A helix studded with both oily and charged side chains, with the edge of a β-strand beside it, poses a mixed chemical problem. A binder has to cover the nonpolar patches while leaving charges and backbone groups either paired or open to water. Here, a 92-residue minibinder faced such a site on a putative pterin-4-alpha-carbinolamine dehydratase.

Target: MIMEDLEKEIKDLKEWKKINKKLEKKFKFKDFVEAFGFVTRIALIAEKMNHHPDIKIIYNNVDIELTTHDIDGISMNDVALARKIDELV

Starting binder: MLIEKYEDFLKALKDGDLKKIKIKFIEVVLETKKKWGLKMPGMPKKGGKKEYAKWLDKNFPIDENFDEFIKKNRKRLIKEAEIGANLFKSFQ

Computed backbone of the complex, before any changes:
């Protein structure tokens, strides 16, 4: 993967923002039940992909951050997980 | 593995055993915190099951306690957990 291909892939993501070498997106749900359900589904997918987000649940709001620590930046693994997460909504 | 703890939580929800549901929920939360840095308002930064149980007995998730939250939402929680378990099985 060359850098220009990665930047194109990031640009194609729906409403994910690149901030401080991370991909960030905020999700809002009806209540905690739906937010928790969403987060547990992400955690299960992340376990299968062996690629791990940072997750914050604030009542009905979920904040997701994706980064690849080994390179101190964004990788195609982050993009792939972002796409899978978007499929859950 | 998270899937095993998640399935234990689902079974406890279906059984309707509030004490067991709380214990299994804590196990899911602790595993998720350990592996994926899960954060929630008021969540203990340290401690084990006892500290997490105290947290759940307070204003969880908002202006309730865990037992009231479960009683109110048990059917919805079962549905959400079944969706998650089915998703895990279908993921290739």
């Amino acid at each position: 993967m060359i850098m220009e291909d990665l930047e194109k892939e990031i640009k194609d993501l729906k409403e994910w923002k690149k901030i401080n070498k991370k991909l960030e997106k905020k999700f809002k749900f009806k209540d905690f039940v739906e937010a928790f359900g969403f987060v547990t589904r992400i955690a299960l997918i992340a376990e299968k992909m062996n690629h791990h987000p940072d997750i914050k649940i604030i009542y009905n709001n979920v904040d997701i951050e994706l980064t690849t620590h080994d390179i101190d930046g964004i990788s195609m693994n982050d993009v792939a997980l972002a796409r899978k997460i978007d499929e859950l909504v | 593995m998270l899937i095993e703890k998640y399935e234990d939580f689902l079974k406890a929800l279906k059984d309707g055993d509030l004490k067991k549901i709380k214990i299994k929920f804590i196990e899911v939360v602790l595993e998720t915190k350990k592996k994926w840095g899960l954060k929630m308002p008021g969540m203990p930064k340290k401690g084990g099951k006892k500290e997490y149980a105290k947290w759940l007995d307070k204003n969880f998730p908002i202006d309730e306690n865990f037992d009231e939250f479960i009683k109110k939402n048990r059917k919805r929680l079962i549905k959400e957990a079944e969706i998650g378990a089915n998703l895990f099985k279908s993921f290739q």

All structures and binding changes described here were computed, not measured at the bench.

## Design 1: G84Q

G84, in the binder's fourth helix, only grazed target R41 and L44. Swapping it for glutamine decreased predicted affinity. Q84 pressed against target T40 and R41 and hydrogen-bonded to the target backbone, but binder L2 and Y6 lost their hydrogen bonds to target E47 and T40, respectively. Making room for a side chain probably disturbed the seating of helix 1.

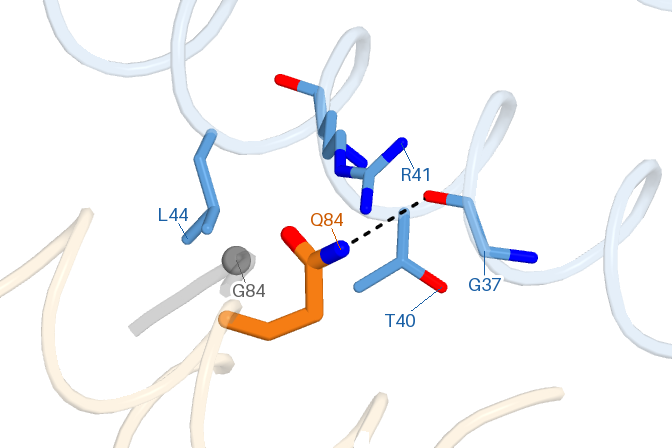
G84Q beside target G37, T40, R41 and L44, with the old residue in gray, the new one in orange and target residues in blue. Throughout, dashed lines are the polar contacts of just the one model drawn; the text follows the consensus of the predictions, so the two can differ.

## Design 2: G84E

The same glycine, close to target R41 and L44, became glutamate. This design ranked far lower than the start. E84 formed a salt bridge with target R41, yet binder I3 and Y6 came away from target L44, and Y6 again lost its hydrogen bond. Both swaps suggest a shortage of space, and partly burying a charge may have added to the cost.

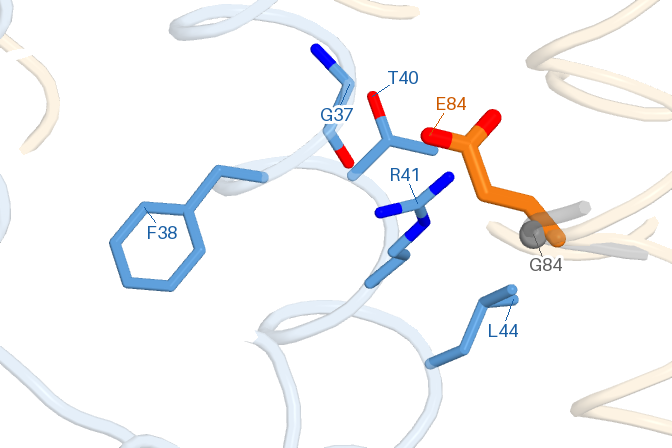
G84E among target G37, T40, R41 and L44.

## Design 3: R76V

Valine replaced binder R76, a helix 4 residue that formed a salt bridge with target D31 and leaned on V33. The result was a much poorer predicted binder, so the start remained the working design. V76 still touched target V33 but could not pair with D31, which points to the salt bridge as the main loss. Valine's reluctance to sit in helices may also have mattered.

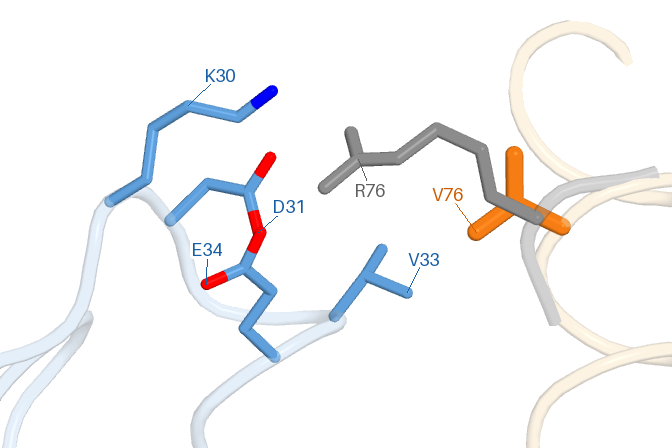
R76V near target K30, D31, V33 and E34.

## Design 4: W36F

In binder helix 2, W36 nestled among target A43, A46, E47, H52 and P53. With phenylalanine in its place, predicted affinity increased, and this became the working design. The smaller ring kept the same neighbors. Elsewhere, binder F25 and I62 reached target F32 as binder F60 left it, and binder D63 met target Y59. A more compact ring may have let the surrounding surfaces settle together.

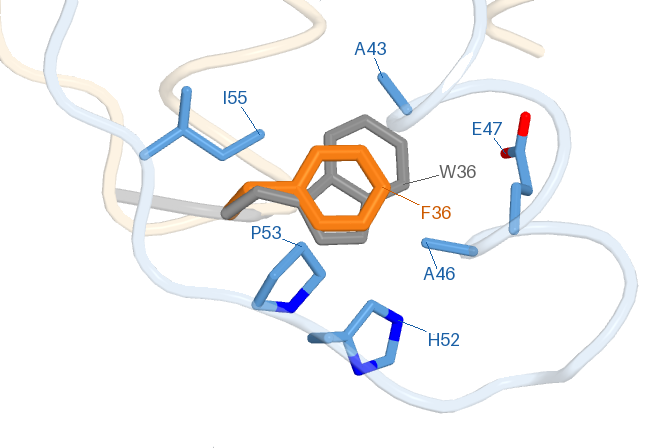
W36F surrounded by target A43, A46, E47, H52, P53 and I55.

## Design 5: F88Y

Binder F88, in helix 4, lay against target L44 and K48, with a backbone hydrogen bond to the latter. A tyrosine there ranked about level with the working design and was not kept. Y88 preserved those contacts, so its hydroxyl apparently added little.

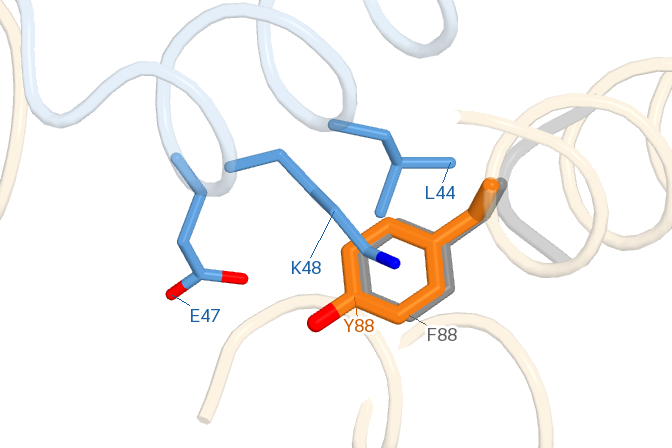
F88Y next to target L44, E47 and K48.

## Design 6: K39F

Binder loop residue K39 hydrogen-bonded, backbone to backbone, with target strand residues I55 and I57, and touched K56. Changing it to phenylalanine left predicted affinity about the same, and lysine stayed. The ring added contact with target I58 while the backbone pairing held, suggesting that the pairing mattered more than the side chain.

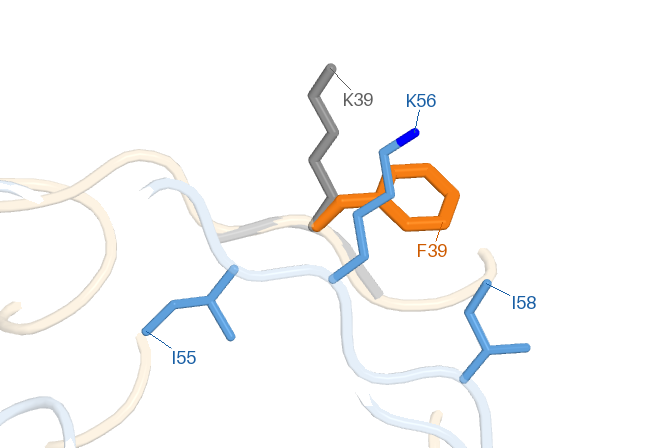
K39F alongside target I55, K56 and I58.

## Design 7: D63I

D63, a binder loop residue resting on target Y59, was swapped for isoleucine. The swap was expected to hurt binding and was dropped. I63 found no lasting partner on the target, and binder F60 took over from I62 at target F32. Aspartate may have supported the local loop shape, whereas isoleucine brought an oily side chain with no target surface to cover.

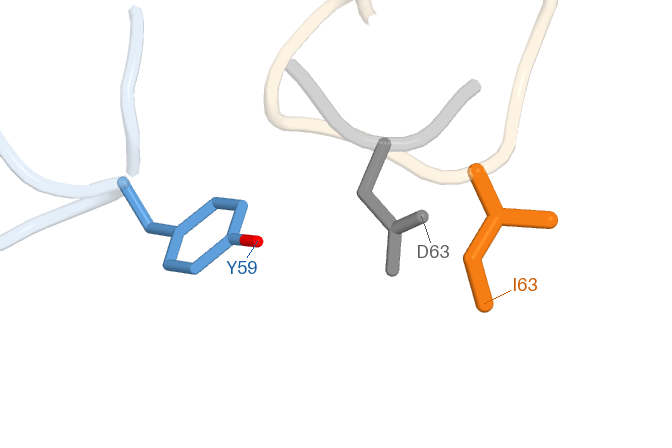
D63I with target Y59.

## Design 8: L2Q

At the start of binder helix 1, L2 covered target A43 and L44. Glutamine made no appreciable difference to the ranking, so leucine remained. Q2 had no steady hold on the target, but binder F36 gained a backbone hydrogen bond and packing with target I55, perhaps offsetting the loss.

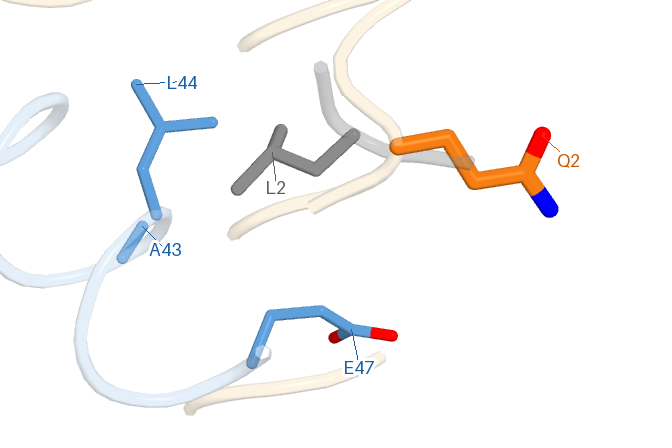
L2Q near target A43, L44 and E47.

## Design 9: K39Q

Glutamine was also tried at binder K39, which ran along target I55, K56 and I57. Predicted affinity held steady, and the working design stood. Q39 made the same contacts, so the positive charge seemed dispensable.

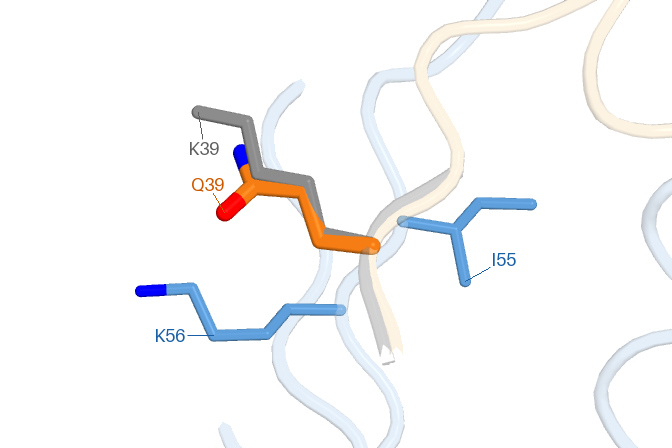
K39Q beside target I55 and K56.

## Design 10: F88H

Histidine replaced binder F88 over target L44 and K48. It gave a comparable predicted binder and was not adopted. H88 retained both the packing and the backbone hydrogen bond. Together with tyrosine, it suggested that this spot accepts rings of differing polarity.

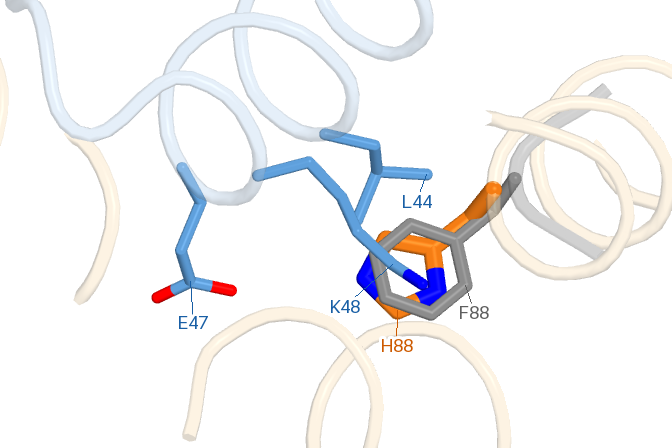
F88H with target L44, E47 and K48.

## Design 11: T32L

T32, in binder helix 2, only brushed target A43. The design with leucine there ranked higher and became the working design, now carrying W36F/T32L. Binder L32 reached the target's F36, while the binder's own F36 gained packing and a backbone hydrogen bond with target I55. Binder I62 and D63 lost touch with target F32 and Y59, respectively. Leucine is longer, oilier and more at home in a helix than threonine, so it plausibly filled spare space and steadied helix 2.

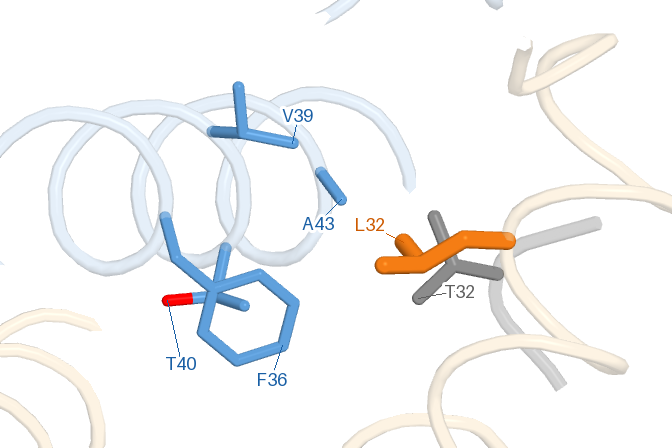
T32L facing target F36, V39, T40 and A43.

## Design 12: L77F

Binder L77, which met target V33 from helix 4, was enlarged to phenylalanine. Predicted affinity roughly matched that of the new working design, so the swap was left out. The ring extended to target F32, but other binder residues already covered that side chain, perhaps leaving little to gain.

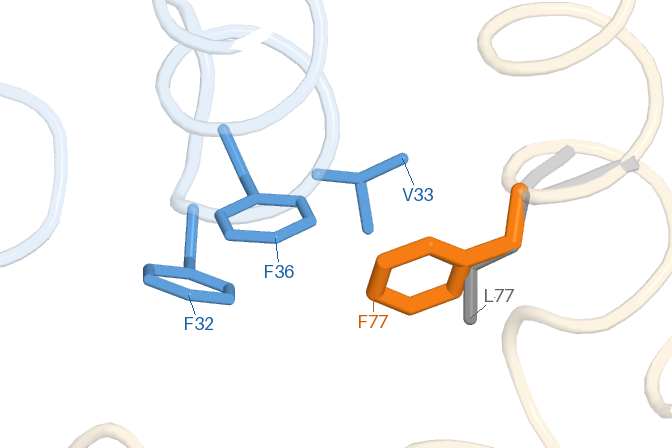
L77F near target F32, V33 and F36.

## Design 13: F60Y

In the working design, binder loop residue F60 sat against target F32. Tyrosine was predicted to be neutral and was not retained. Y60 only skimmed target Y59, while binder I62 shifted onto target F32, as though the loop could cover that ring in more than one way.

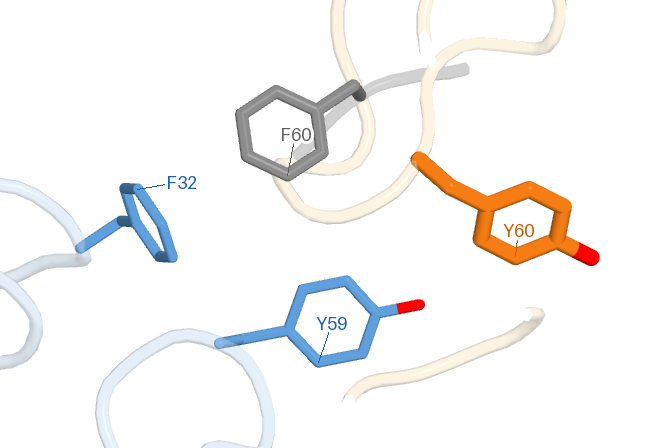
F60Y with target F32 and Y59.

## Design 14: L2F

Phenylalanine took the place of binder L2, by now touching target A43, L44 and E47. The ranking hardly moved, and leucine stayed. F2 added contact with target T40 and a backbone hydrogen bond to E47. However, binder L32 parted from target F36, and binder E31 came near the like-charged target E47, so gains and losses may have canceled.

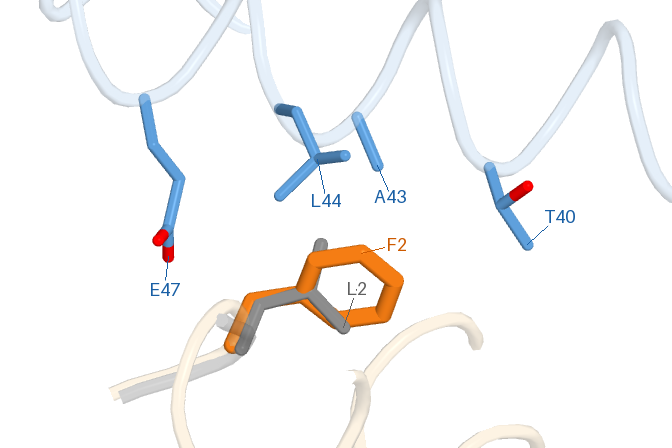
L2F beside target T40, A43, L44 and E47.

## Design 15: F91L

Near the binder's C-terminus, F91 spanned target I45, K48, M49 and K84. Trimming it to leucine produced a similar predicted binder, which was not carried forward. L91 reached only target I45 and K48, implying that the outer contacts contributed little.

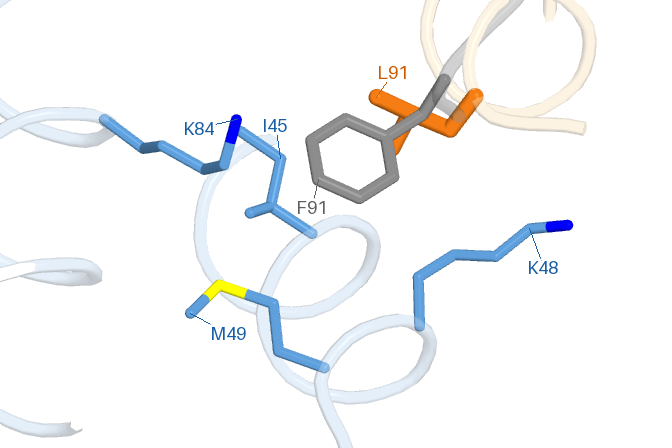
F91L among target I45, K48, M49 and K84.

## Design 16: F60V

Binder F60, in contact with target F32, was shortened to valine. Predicted affinity was essentially unchanged, and the working design stood. V60 made a backbone hydrogen bond to target Y59, and binder I62 again moved onto target F32, which fits the picture of an adaptable loop.

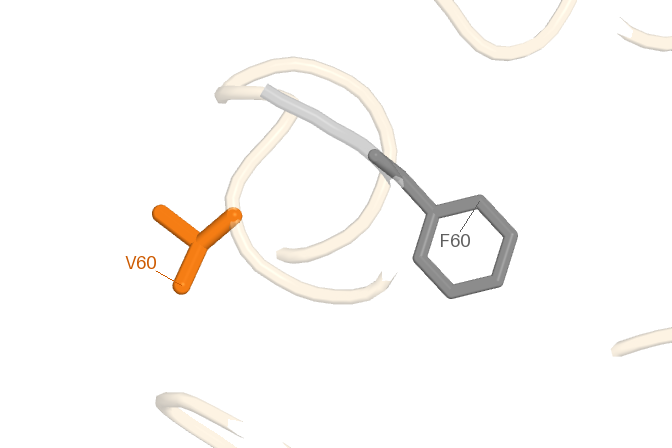
F60V, with the old binder laid onto the new pose and no target residue close enough to draw.

## Design 17: K39M

Methionine replaced binder K39, whose backbone paired with target I55 and I57. This design ranked alongside the working design without displacing it. M39 touched target K56 and kept the pairing, as every variant here had, which probably explains the position's tolerance.

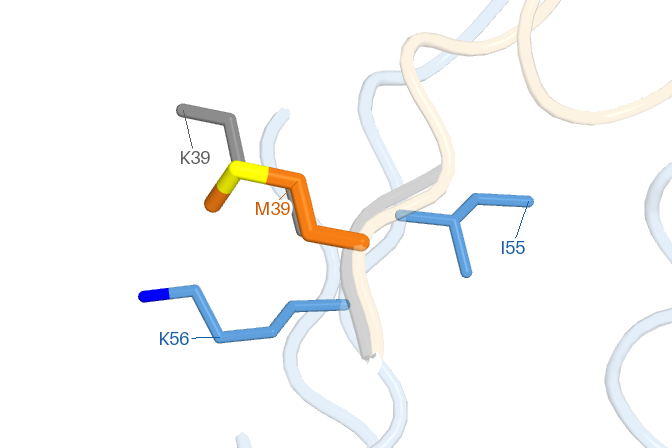
K39M next to target I55 and K56.

## Design 18: P41E

Binder loop residue P41, resting against target I58, became glutamate. The swap was expected neither to help nor to hurt, and proline stayed. E41 touched target Y59 and formed a backbone hydrogen bond with I57. Unlike proline, glutamate has a backbone NH to donate, and the new bond may have balanced the lost I58 contact.

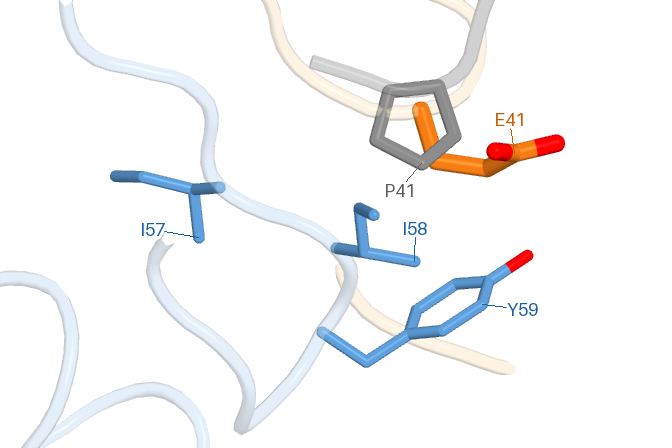
P41E along target I57, I58 and Y59.

## Design 19: M40I

In the same binder loop, M40 bridged target F32 and I57. Isoleucine left predicted affinity about where it was and was not kept. I40 touched only target F32, and the contacts do not explain why losing I57 cost so little.

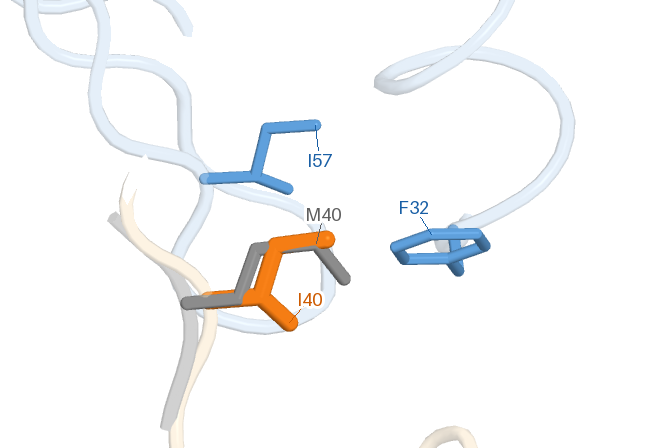
M40I with target F32 and I57.

## What this target wants

The best design overall carried T32L/W36F. It ranked far higher than the start, and its interface was predicted with confidence.

Final binder: MLIEKYEDFLKALKDGDLKKIKIKFIEVVLELKKKFGLKMPGMPKKGGKKEYAKWLDKNFPIDENFDEFIKKNRKRLIKEAEIGANLFKSFQ

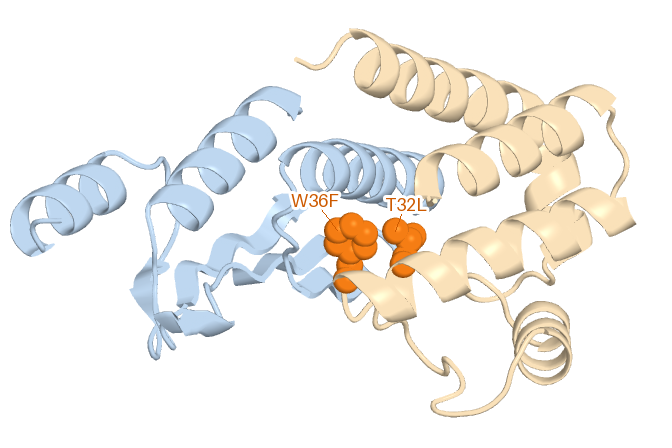
The whole final complex, with the target in pale blue, the binder in pale orange and the side chains of T32L/W36F as orange spheres.

The predictions favor well-fitted nonpolar side chains on binder helix 2: leucine over threonine at 32, facing target F36, and phenylalanine over tryptophan at 36, between the target's helix and strand. On helix 4, they favor glycine at 84, where the chains pass closely, and arginine at 76, paired with target D31.

Around these positions, the modelled interface has binder I3, Y6 and F88 covering target L44, with salt bridges from binder K35 to target E47 and binder E80 to target R41. Of those, only F88 was varied, and other rings served about equally. Binder position 39 appears to need its backbone pairing more than any particular side chain, and positions 2, 40, 41, 60, 77 and 91 tolerated the swaps tried.

The predictions argue against crowding binder position 84, giving up the salt bridge at 76 or trading the loop aspartate at 63 for isoleucine. An added contact, even a salt bridge, did not by itself raise predicted affinity, so each swap is best judged by what happens across the whole interface.